# A Lysine on a Helical Face: Designing a Binder for a DUF4142 Protein

Let's begin with a single lysine. It sits on a helical surface of our target, a long side chain with a positive charge at its tip, and it offers a binder two things at once: a greasy stem to lean on and a charge to pair with. Our target is a DUF4142 domain-containing protein from Kaistia, and our binder is a minibinder, a small helical protein of 82 residues.

Here is the target: MGSALIGFGLSLVRAQVERVPRPEEFINRAAVAGIYEVKAARIALSKAQNADLRAFAATMIKDHTAAGEELKAVAGDFPMPTALDSAHQELIDQLNAATPENFDNVYWQQQSDAHKEAISLFTLVSTEGSNGAVKGFAAKNLPMLQHHQEMLGALEKTVVP

And here is the starting design: NEFKEKLKAFKKNPDEETADKLLIAFVKEAAEEEKDEELFVKAVIEFYDLLQELIKDPKAKPKEYPKGAAEIYKEFLKEKSQ

The two are predicted to dock like this:
Amino acid sequence: MGSALIGFGLSLVRAQVERVPRPEEFINRAAVAGIYEVKAARIALSKAQNADLRAFAATMIKDHTAAGEELKAVAGDFPMPTALDSAHQELIDQLNAATPENFDNVYWQQQSDAHKEAISLFTLVSTEGSNGAVKGFAAKNLPMLQHHQEMLGALEKTVVP
Amino acid sequence: NEFKEKLKAFKKNPDEETADKLLIAFVKEAAEEEKDEELFVKAVIEFYDLLQELIKDPKAKPKEYPKGAAEIYKEFLKEKSQ
């Protein structure tokens, strides 16, 4: 009991520390994700069939544009990416290739996965981050990401077949 | 300001690139002035639809401005003077 418990607890603590990105890494990852969110939402304004999903996309443009401007201020003189990486470009390509019949499901699934990852990252940085401004940005925007996740949950039964 | 600059660019060359930049500028201005989320969402969607119509037919006039968007649209098209 004691040996297994001690080993389990130490492994969890070390894993959390080892996964905390450096401030510059967080800024890069958050910036790329924000660019993806705005681009994906603009495609959804054009292609989404479900009216509530189109409304969600408008909210995504608003909230992620605002977060991106705030992140730019937090980054200061550090360079921020202005383009997608290959992984996020593939997600955009999937949205552009989706048929009208499949678009809503593809967008909803991408949004669900992206927000799960963002909530995990922002939670970690808001609690374990080493830079005060970056930590504050993550903490401030975590409720927004959680609200988006709740909206996606409410949309699931109307979008996912 | 940024909205006026992007609007001029879109009017000069109405395409998806200039529309995207104009939409982002619109969203930034509207978010500061409109706190009703439902009205904001309607305004964004209606403005996006207007931009798409103008890409297809740059000389088109909107048949009428959509409700909600009309007030925000008129404000952002006005020249602001301080």
């Amino acid at each position: 009991m004691g040996s297994a418990l001690i080993g389990f607890g130490l492994s969890l603590v070390r894993a959390q520390v080892e996964r905390v990105p450096r401030p510059e890494e967080f800024i890069n990852r958050a910036a790329v994700a924000g660019i993806y969110e705005v681009k994906a939402a603009r495609i959804a304004l054009s292609k989404a069939q479900n009216a509530d999903l189109r409304a969600f996309a408008a909210t995504m443009i608003k909230d992620h544009t605002a977060a991106g401007e705030e992140l730019k201020a937090v980054a200061g003189d550090f360079p921020m990416p202005t383009a997608l990486d290959s992984a996020h470009q593939e997600l955009i390509d999937q949205l552009n290739a989706a048929t009208p019949e499949n678009f809503d499901n593809v967008y909803w699934q991408q949004q669900s996965d992206a927000h799960k990852e963002a909530i995990s990252l922002f939670t970690l940085v808001s609690t374990e981050g080493s830079n005060g401004a970056v930590k504050g940005f993550a903490a401030k925007n975590l409720p927004m990401l959680q609200h988006h996740q709740e909206m996606l949950g409410a949309l699931e039964k109307t979008v996912v077949p | 300001n940024e909205f006026k600059e992007k609007l001029k660019a879109f009017k000069k060359n109405p395409d998806e690139e200039t529309a995207d930049k104009l939409l982002i500028a619109f969203v930034k201005e509207a978010a500061e002035e409109e706190k009703d989320e439902e009205l904001f969402v309607k305004a964004v969607i209606e403005f996006y639809d207007l931009l798409q119509e103008l890409i297809k037919d740059p000389k088109a006039k909107p048949k009428e401005y959509p409700k909600g968007a009309a007030e925000i649209y008129k404000e952002f098209l006005k020249e602001k003077s301080q």

That lysine is the target's Lys62. In the starting design, the binder's Val27, Ala31 and Phe40 rest against it, while the binder's Glu37 pairs with its charge and hydrogen-bonds to the target's Thr59. Around this centre, the binder's Asp20 pairs with the target's Arg42, its Lys28 with the target's Glu69, and its Asp49 with the target's Arg54. Between the charges lie small greasy contacts: the binder's Val41, Val44 and Ile45 meet the target's Ala55 and Ala58, and its Tyr48 covers the target's Leu45 and Ser46.

Everything here, shapes and verdicts alike, is computed: a structure prediction model scores each interface, and nothing is measured at the bench.

We take the steps in order, comparing each with the current lead. At the outset, that is the starting design.

## K28L, I45L and Y48L

This step makes three substitutions to leucine, one on the binder's helix 2 and two on its helix 3. The modelled interaction gets far weaker, and the current lead stays. Before the change, Lys28 pairs with the target's Glu69, Ile45 touches Arg54 and Ala55, and Tyr48 covers Leu45 and Ser46. Afterwards, the model cannot settle on a reliable placement, so no new contacts can be read. Leucine has no charge to offer Glu69, which may contribute, but the three changes cannot be separated.

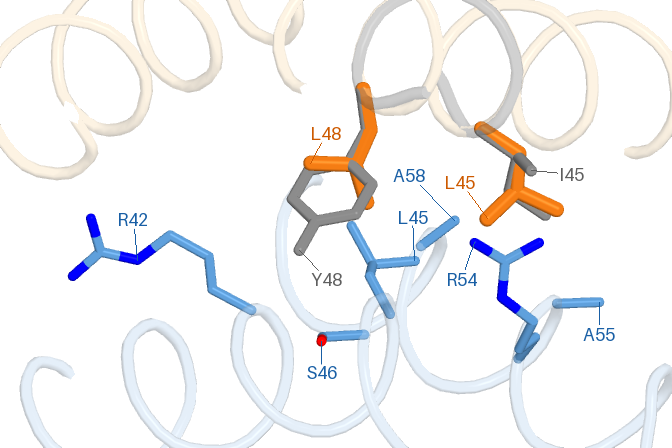
I45L and Y48L laid onto the earlier design's pose, with old side chains gray, new ones orange, and the target's Arg42, Leu45, Ser46, Arg54, Ala55 and Ala58 blue. These views use one predicted model apiece and draw its polar contacts as dashes; the text follows the consensus of the predictions, so the two can differ.

## V27E and K28Q

Next come two neighbours on the binder's helix 2: valine to glutamate, and lysine to glutamine. The pair comes out far behind in the prediction, so the current lead is kept. Val27 had been resting on the target's Ile61 and Lys62, with Lys28 against Thr65 and paired with Glu69. Now the placement is too uncertain to interpret. One plausible reason is that a charged glutamate suits greasy Ile61 poorly, while neutral glutamine gives up the charge pairing; the step cannot say which matters more.

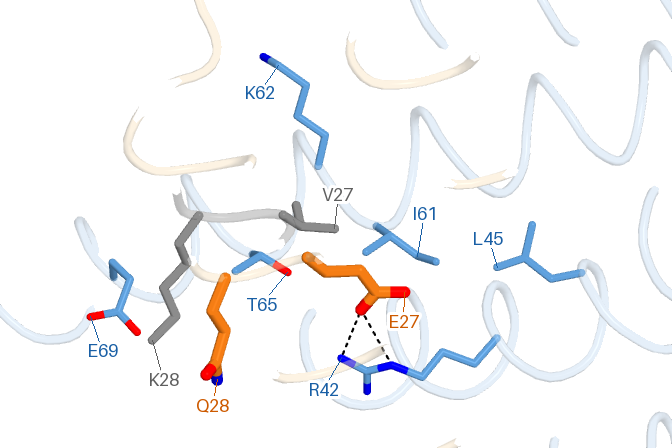
V27E and K28Q, shown with the target's Arg42, Leu45, Ile61, Lys62, Thr65 and Glu69.

## D20P, L23A and E37D

Here proline replaces Asp20 and alanine replaces Leu23, both on the binder's helix 2, and aspartate replaces Glu37 on helix 3. Predicted binding is sharply reduced, and the current lead holds. Asp20 had paired with the target's Arg42, Leu23 had made only light contact with Arg42, Leu45 and Ile61, and Glu37 had held Thr59 and Lys62. No dependable arrangement emerges after the change. Proline fits poorly inside a helix, so it is a reasonable suspect, but only a suspect in a group of three.

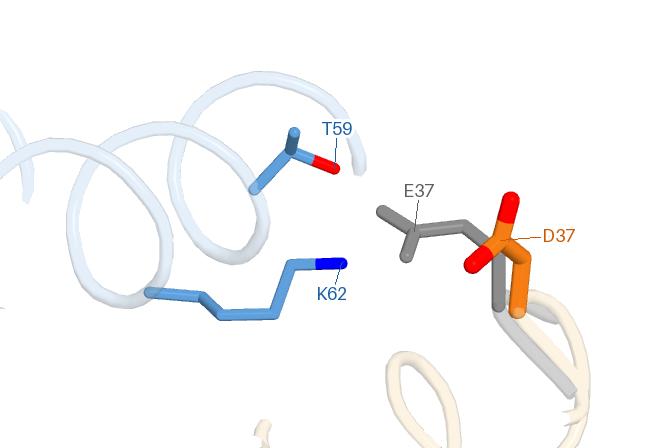
E37D laid onto the earlier design's pose, with the target's Thr59 and Lys62.

## P62I

This single substitution swaps proline for isoleucine in a loop of the binder. Predicted binding is essentially unchanged, and the current lead is not replaced. Neither the old side chain nor the new one has a lasting contact with the target. A residue away from the interface has little direct say in it, which probably explains the quiet result.

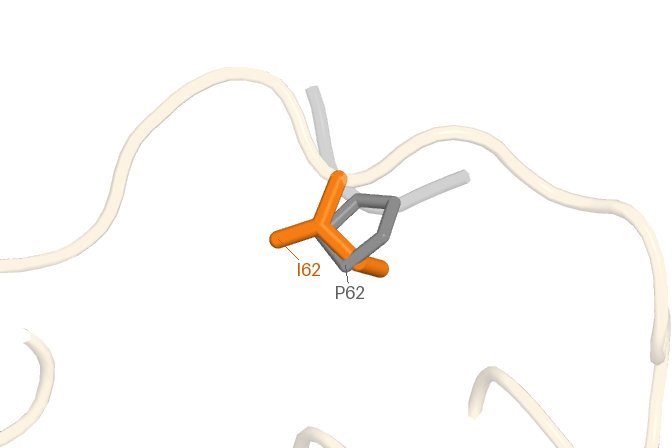
P62I in its loop, where no target residue is close enough to be drawn.

## K4L and Y48H

Two substitutions now: lysine to leucine at position 4 on the binder's helix 1, and tyrosine to histidine at position 48 on helix 3. Together they are expected to make a stronger binder, and this design becomes the current lead. Position 4 touches nothing on the target before or after. Position 48 keeps its contact with the target's Leu45 and now hydrogen-bonds to Ser46, while the binder's unchanged Ile24 comes to rest on Val38. Histidine is smaller than tyrosine and still polar, so it may suit this mixed spot, though K4L could also be contributing.

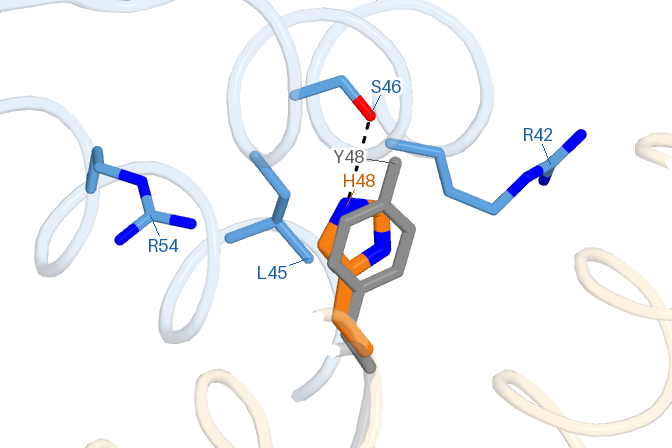
Y48H, shown with the target's Arg42, Leu45, Ser46 and Arg54.

## L23N, F40I and V44A

From the new lead, this step puts asparagine at position 23 on helix 2, and isoleucine at 40 and alanine at 44 on helix 3. The trio falls far behind in the prediction and is not carried forward. Asn23 keeps only a faint touch on the target's Ile61, Ile40 still rests on Lys62, and Ala44 has just a light brush with Ala58 where valine had a firmer contact. Elsewhere, the binder's Glu37 loses its hydrogen bond to Thr59, even as a few greasy contacts appear. Less greasy surface at 23 and 44 is a likely part of the story, but the shares are unknown.

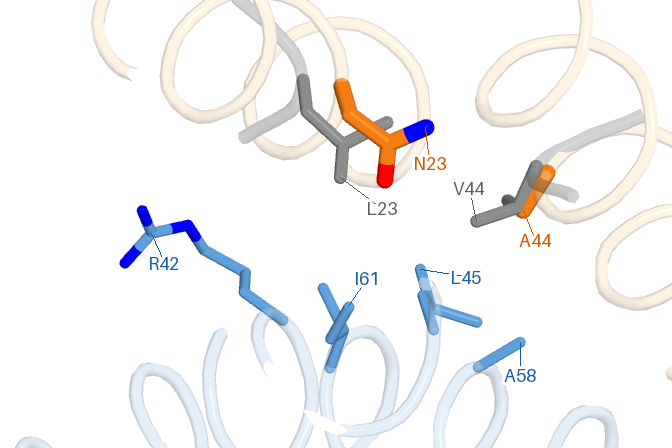
L23N and V44A, shown with the target's Arg42, Leu45, Ala58 and Ile61.

## A31G, E37M and I45K

Three more substitutions: alanine to glycine on helix 2, then glutamate to methionine and isoleucine to lysine on helix 3. The modelled interaction becomes much weaker, leaving the current lead in place. The old residues touched Lys62, held Thr59 and Lys62, and rested on Arg54, in that order. The new ones have no position the model is sure of. Notice that I45K brings a positive charge towards the target's Arg54, which is also positive. That is a natural worry, but this step does not isolate it.

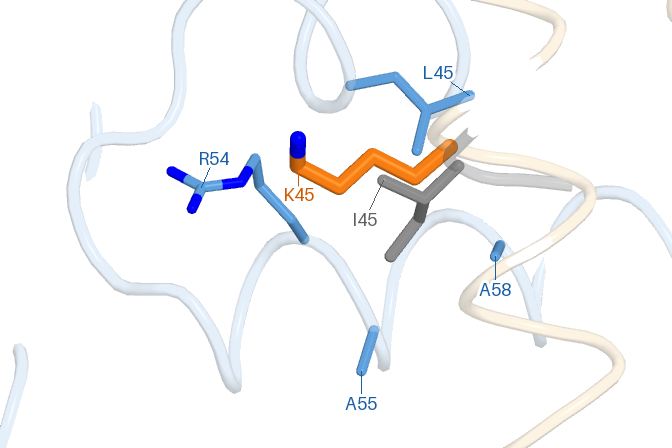
I45K, from the step that also carries A31G and E37M, shown with the target's Leu45, Arg54, Ala55 and Ala58.

## I45K

Now the lysine at position 45 stands alone. It is still expected to be a far weaker binder, and the current lead remains. Ile45 on helix 3 had rested against the target's Arg54; with Lys45, the model again loses any firm placement. So this one substitution is enough to cause a large predicted loss. Repulsion between two positive charges is the likely reason.

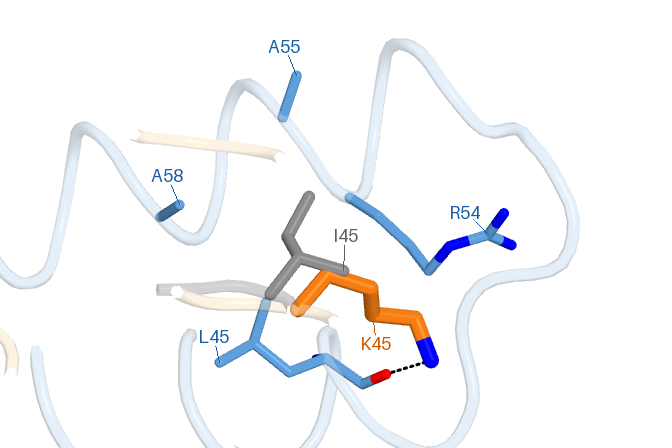
I45K on its own, shown with the target's Leu45, Arg54, Ala55 and Ala58.

## K28H

Back on helix 2, histidine takes the place of Lys28. This comes out behind in the prediction, by a plain margin rather than a huge one, and the current lead stands. Lysine had touched the target's Thr65 and formed a salt bridge with Glu69. Histidine keeps a hydrogen bond to Glu69 but loses the rest. Histidine is shorter and usually less fully charged than lysine, so it is probably a weaker partner for an acidic residue.

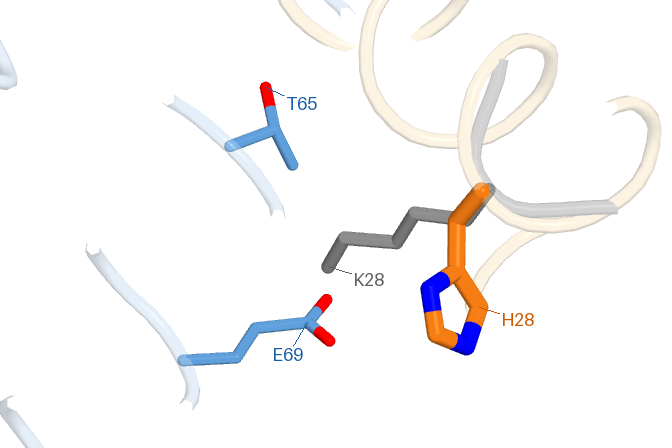
K28H, shown with the target's Thr65 and Glu69.

## D20V

At the other charged end of helix 2, valine replaces Asp20. Predicted binding drops steeply, and the substitution is not kept. Val20 still leans on the target's Arg42, but the salt bridge is gone. Several contacts appear nearby, including the binder's Val27 on Thr65 and His48 on Arg42, and they do not rescue the design. It seems that Arg42 wants a negative partner, not merely a neighbour.

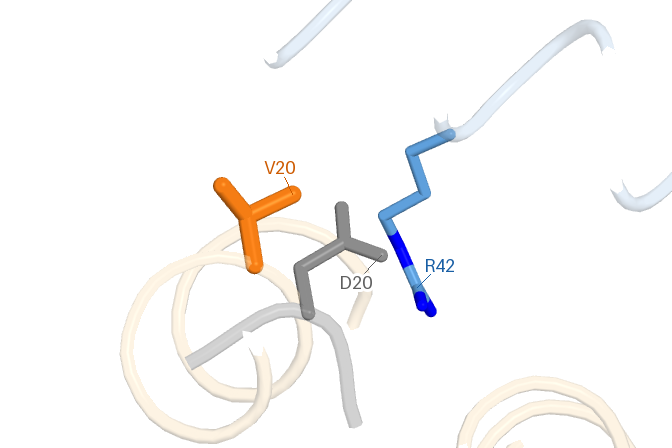
D20V, shown with the target's Arg42.

## I45D

If lysine at position 45 meets a like charge, what about the opposite one? Aspartate replaces Ile45, and the design is again predicted to bind far more weakly, so the current lead continues. Asp45 does form a salt bridge with the target's Arg54, but the binder's Asp49 loses the one it already had. The likely reading is that one pairing is traded for another while a greasy contact is given up.

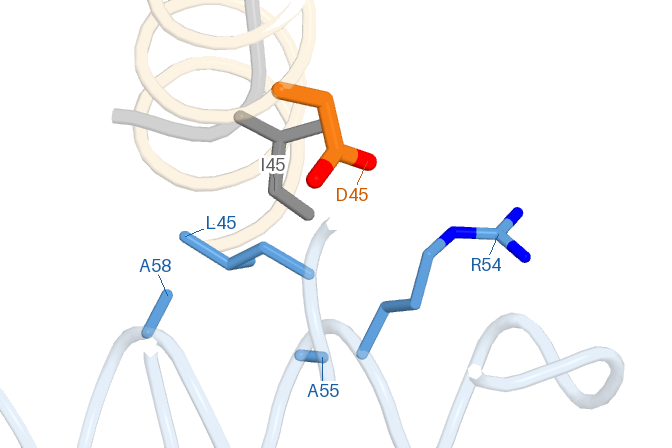
I45D, shown with the target's Leu45, Arg54, Ala55 and Ala58.

## E53A, Y65K and K67E

These three substitutions lie on the binder's helix 3, at position 53, and in a loop, at 65 and 67. The combination comes out ahead in the prediction and becomes the current lead. None of the three positions has a steady contact with the target, before or after. The contacts therefore do not explain the gain, and we cannot say which substitution matters.

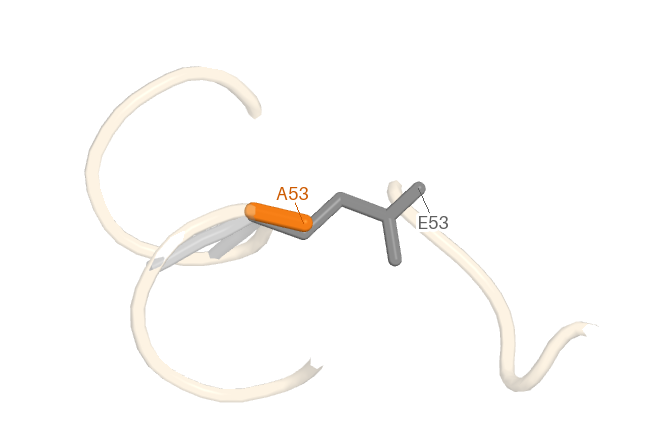
E53A on helix 3, where no target residue is close enough to be drawn.

## V27Y

Tyrosine goes in for Val27, in the middle of the interface. The modelled interaction weakens greatly, and the current lead stays. Tyr27 actually touches more: the target's Ile61, Lys62 and now Thr65. But its neighbours on the binder pay for it. Leu23 loses Arg42, Lys28 loses its contact with Thr65, and Ala31 loses Lys62. Tyrosine is much larger than valine, and it probably crowds the side chains around it.

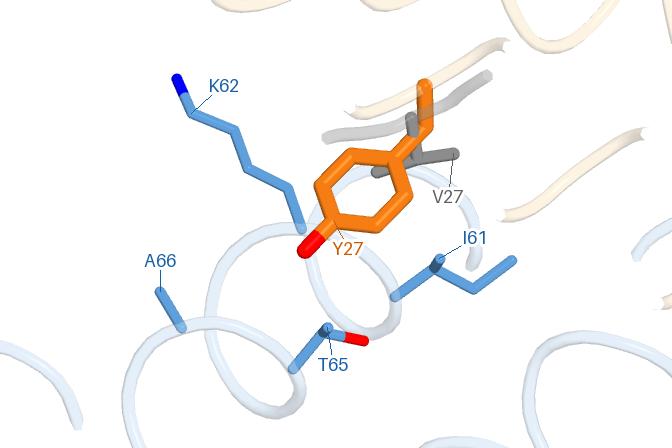
V27Y, shown with the target's Ile61, Lys62, Thr65 and Ala66.

## V27T and E37L

Threonine now takes position 27, close to valine in size, while leucine replaces Glu37 across on helix 3. The pair is expected to be a weaker binder, by a plain margin, and is set aside. Thr27 keeps both of valine's contacts, with the target's Ile61 and Lys62. Leu37 keeps only a light touch on Thr59 and no longer pairs with Lys62. Losing that negative charge is a likely contributor, though threonine's added polarity may matter too.

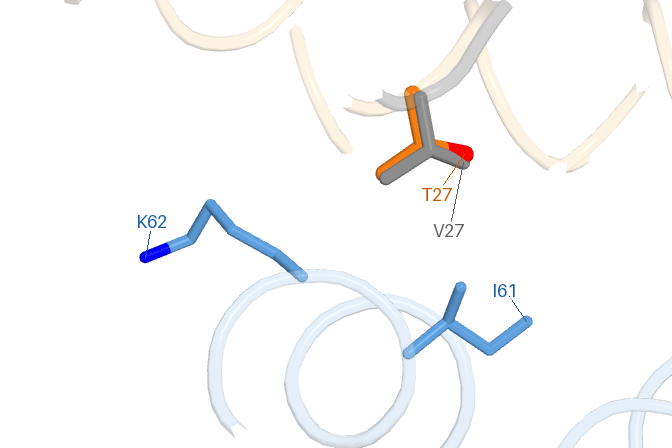
V27T, shown with the target's Ile61 and Lys62.

## K28N

Asparagine replaces Lys28. Predicted binding is greatly reduced, and the current lead is unchanged. The salt bridge with the target's Glu69 vanishes, leaving a faint contact with Thr65. Asparagine is short and uncharged, so it probably cannot do lysine's job here.

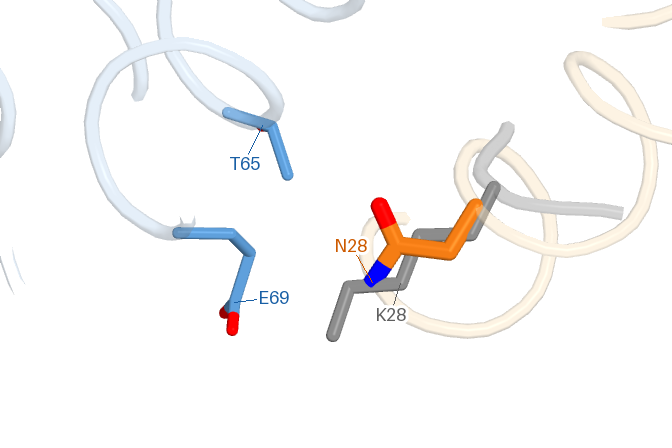
K28N, shown with the target's Thr65 and Glu69.

## I24S

On the same helix, serine replaces Ile24. This falls far behind in the prediction, and the lead does not change. Ile24 had rested on the target's Val38 and Arg42; Ser24 only grazes Arg42 and Thr65. A small polar side chain likely leaves greasy Val38 without a partner.

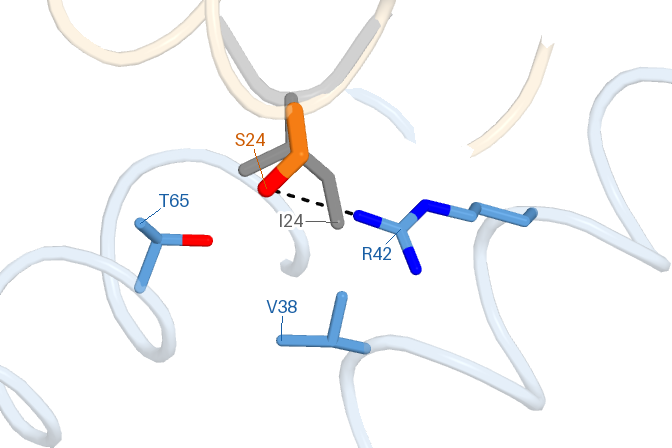
I24S, shown with the target's Val38, Arg42 and Thr65.

## K80F

Near the end of the binder, on helix 4, phenylalanine replaces Lys80. Predicted binding is improved, and this becomes the current lead. Yet position 80 has no steady contact with the target in either form. The substitution stands alone, so the predicted gain belongs to it, but the contacts offer no explanation.

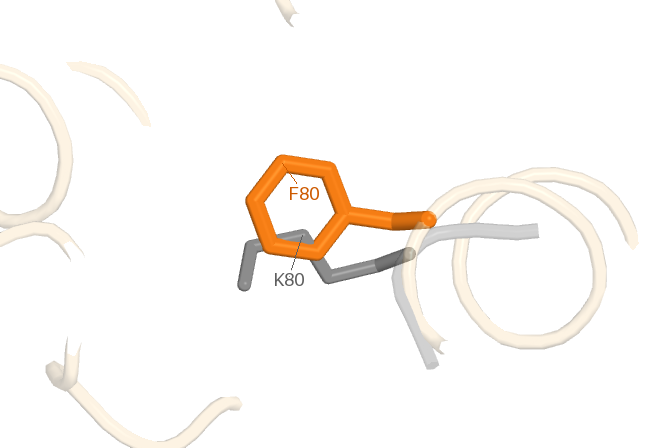
K80F on helix 4, where no target residue is close enough to be drawn.

## I24L and V41F

This step pairs a subtle substitution on helix 2, isoleucine to leucine, with a bulkier one on helix 3, valine to phenylalanine. The prediction puts it far behind, and the current lead is retained. Leu24 still rests on the target's Val38. Phe41 keeps Ala55 but exchanges Ala58 for Thr59, and the binder's Glu37 loses its hold on both Thr59 and Lys62. The larger ring may be disturbing Glu37, though I24L is not cleared.

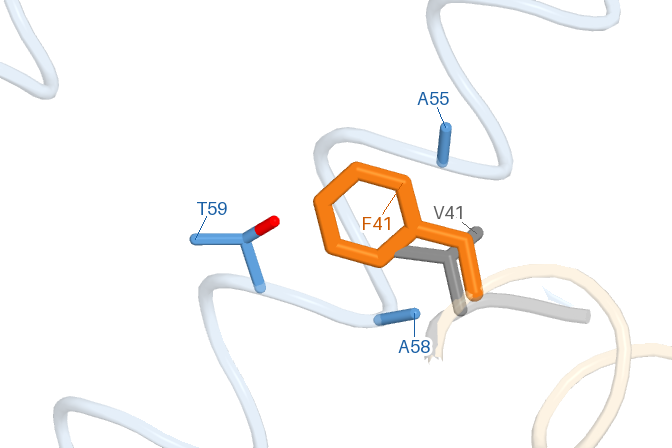
V41F, shown with the target's Ala55, Ala58 and Thr59.

## The design we end with

The overall best is the design carrying K4L, Y48H, E53A, Y65K, K67E and K80F. It is predicted to bind far more strongly than the starting design, with a confidently modelled interface. Of the six changed positions, only 48 touches the target.

Final design: NEFLEKLKAFKKNPDEETADKLLIAFVKEAAEEEKDEELFVKAVIEFHDLLQALIKDPKAKPKEKPEGAAEIYKEFLKEFSQ

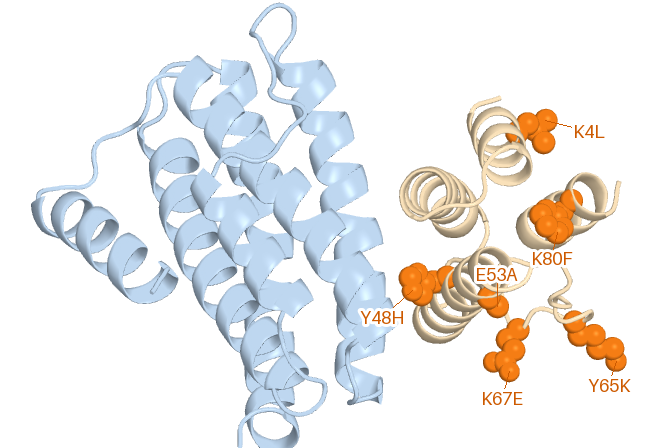
The whole final complex, with the target pale blue, the binder pale orange, and the side chains that differ from the start as orange spheres.

## What this target wants from a binder

The predictions favor charges matched to the target's own. At position 20, keep a negative side chain for the target's Arg42: valine alone costs a great deal. At 28, keep lysine for Glu69: histidine is worse and asparagine far worse, while leucine and glutamine also fail, in company. At 37, glutamate serves Thr59 and Lys62; aspartate, methionine and leucine all appear in losing combinations, so the case is suggestive, not settled. Asp49, facing Arg54, is never substituted itself.

Between the charges, they favor greasy side chains of modest size. Position 27 suits valine, and tyrosine is too much. Position 24 wants a greasy residue against Val38, not serine. Position 45 wants one beside Arg54, and a charge of either sign is heavily penalised. At 41 and 44, valine remains the safer choice against the small alanines, although its replacements were tested only alongside other changes. At 48, histidine looks good beside Leu45 and Ser46, with the same caution.

What to avoid, then, is losing a charge partner, putting a charge where a greasy contact belongs, or forcing bulk into a tight spot. And do look beyond the interface: K80F improves the prediction without touching the target, for reasons the contacts do not reveal. Whether any of these designs truly binds remains a question for experiment.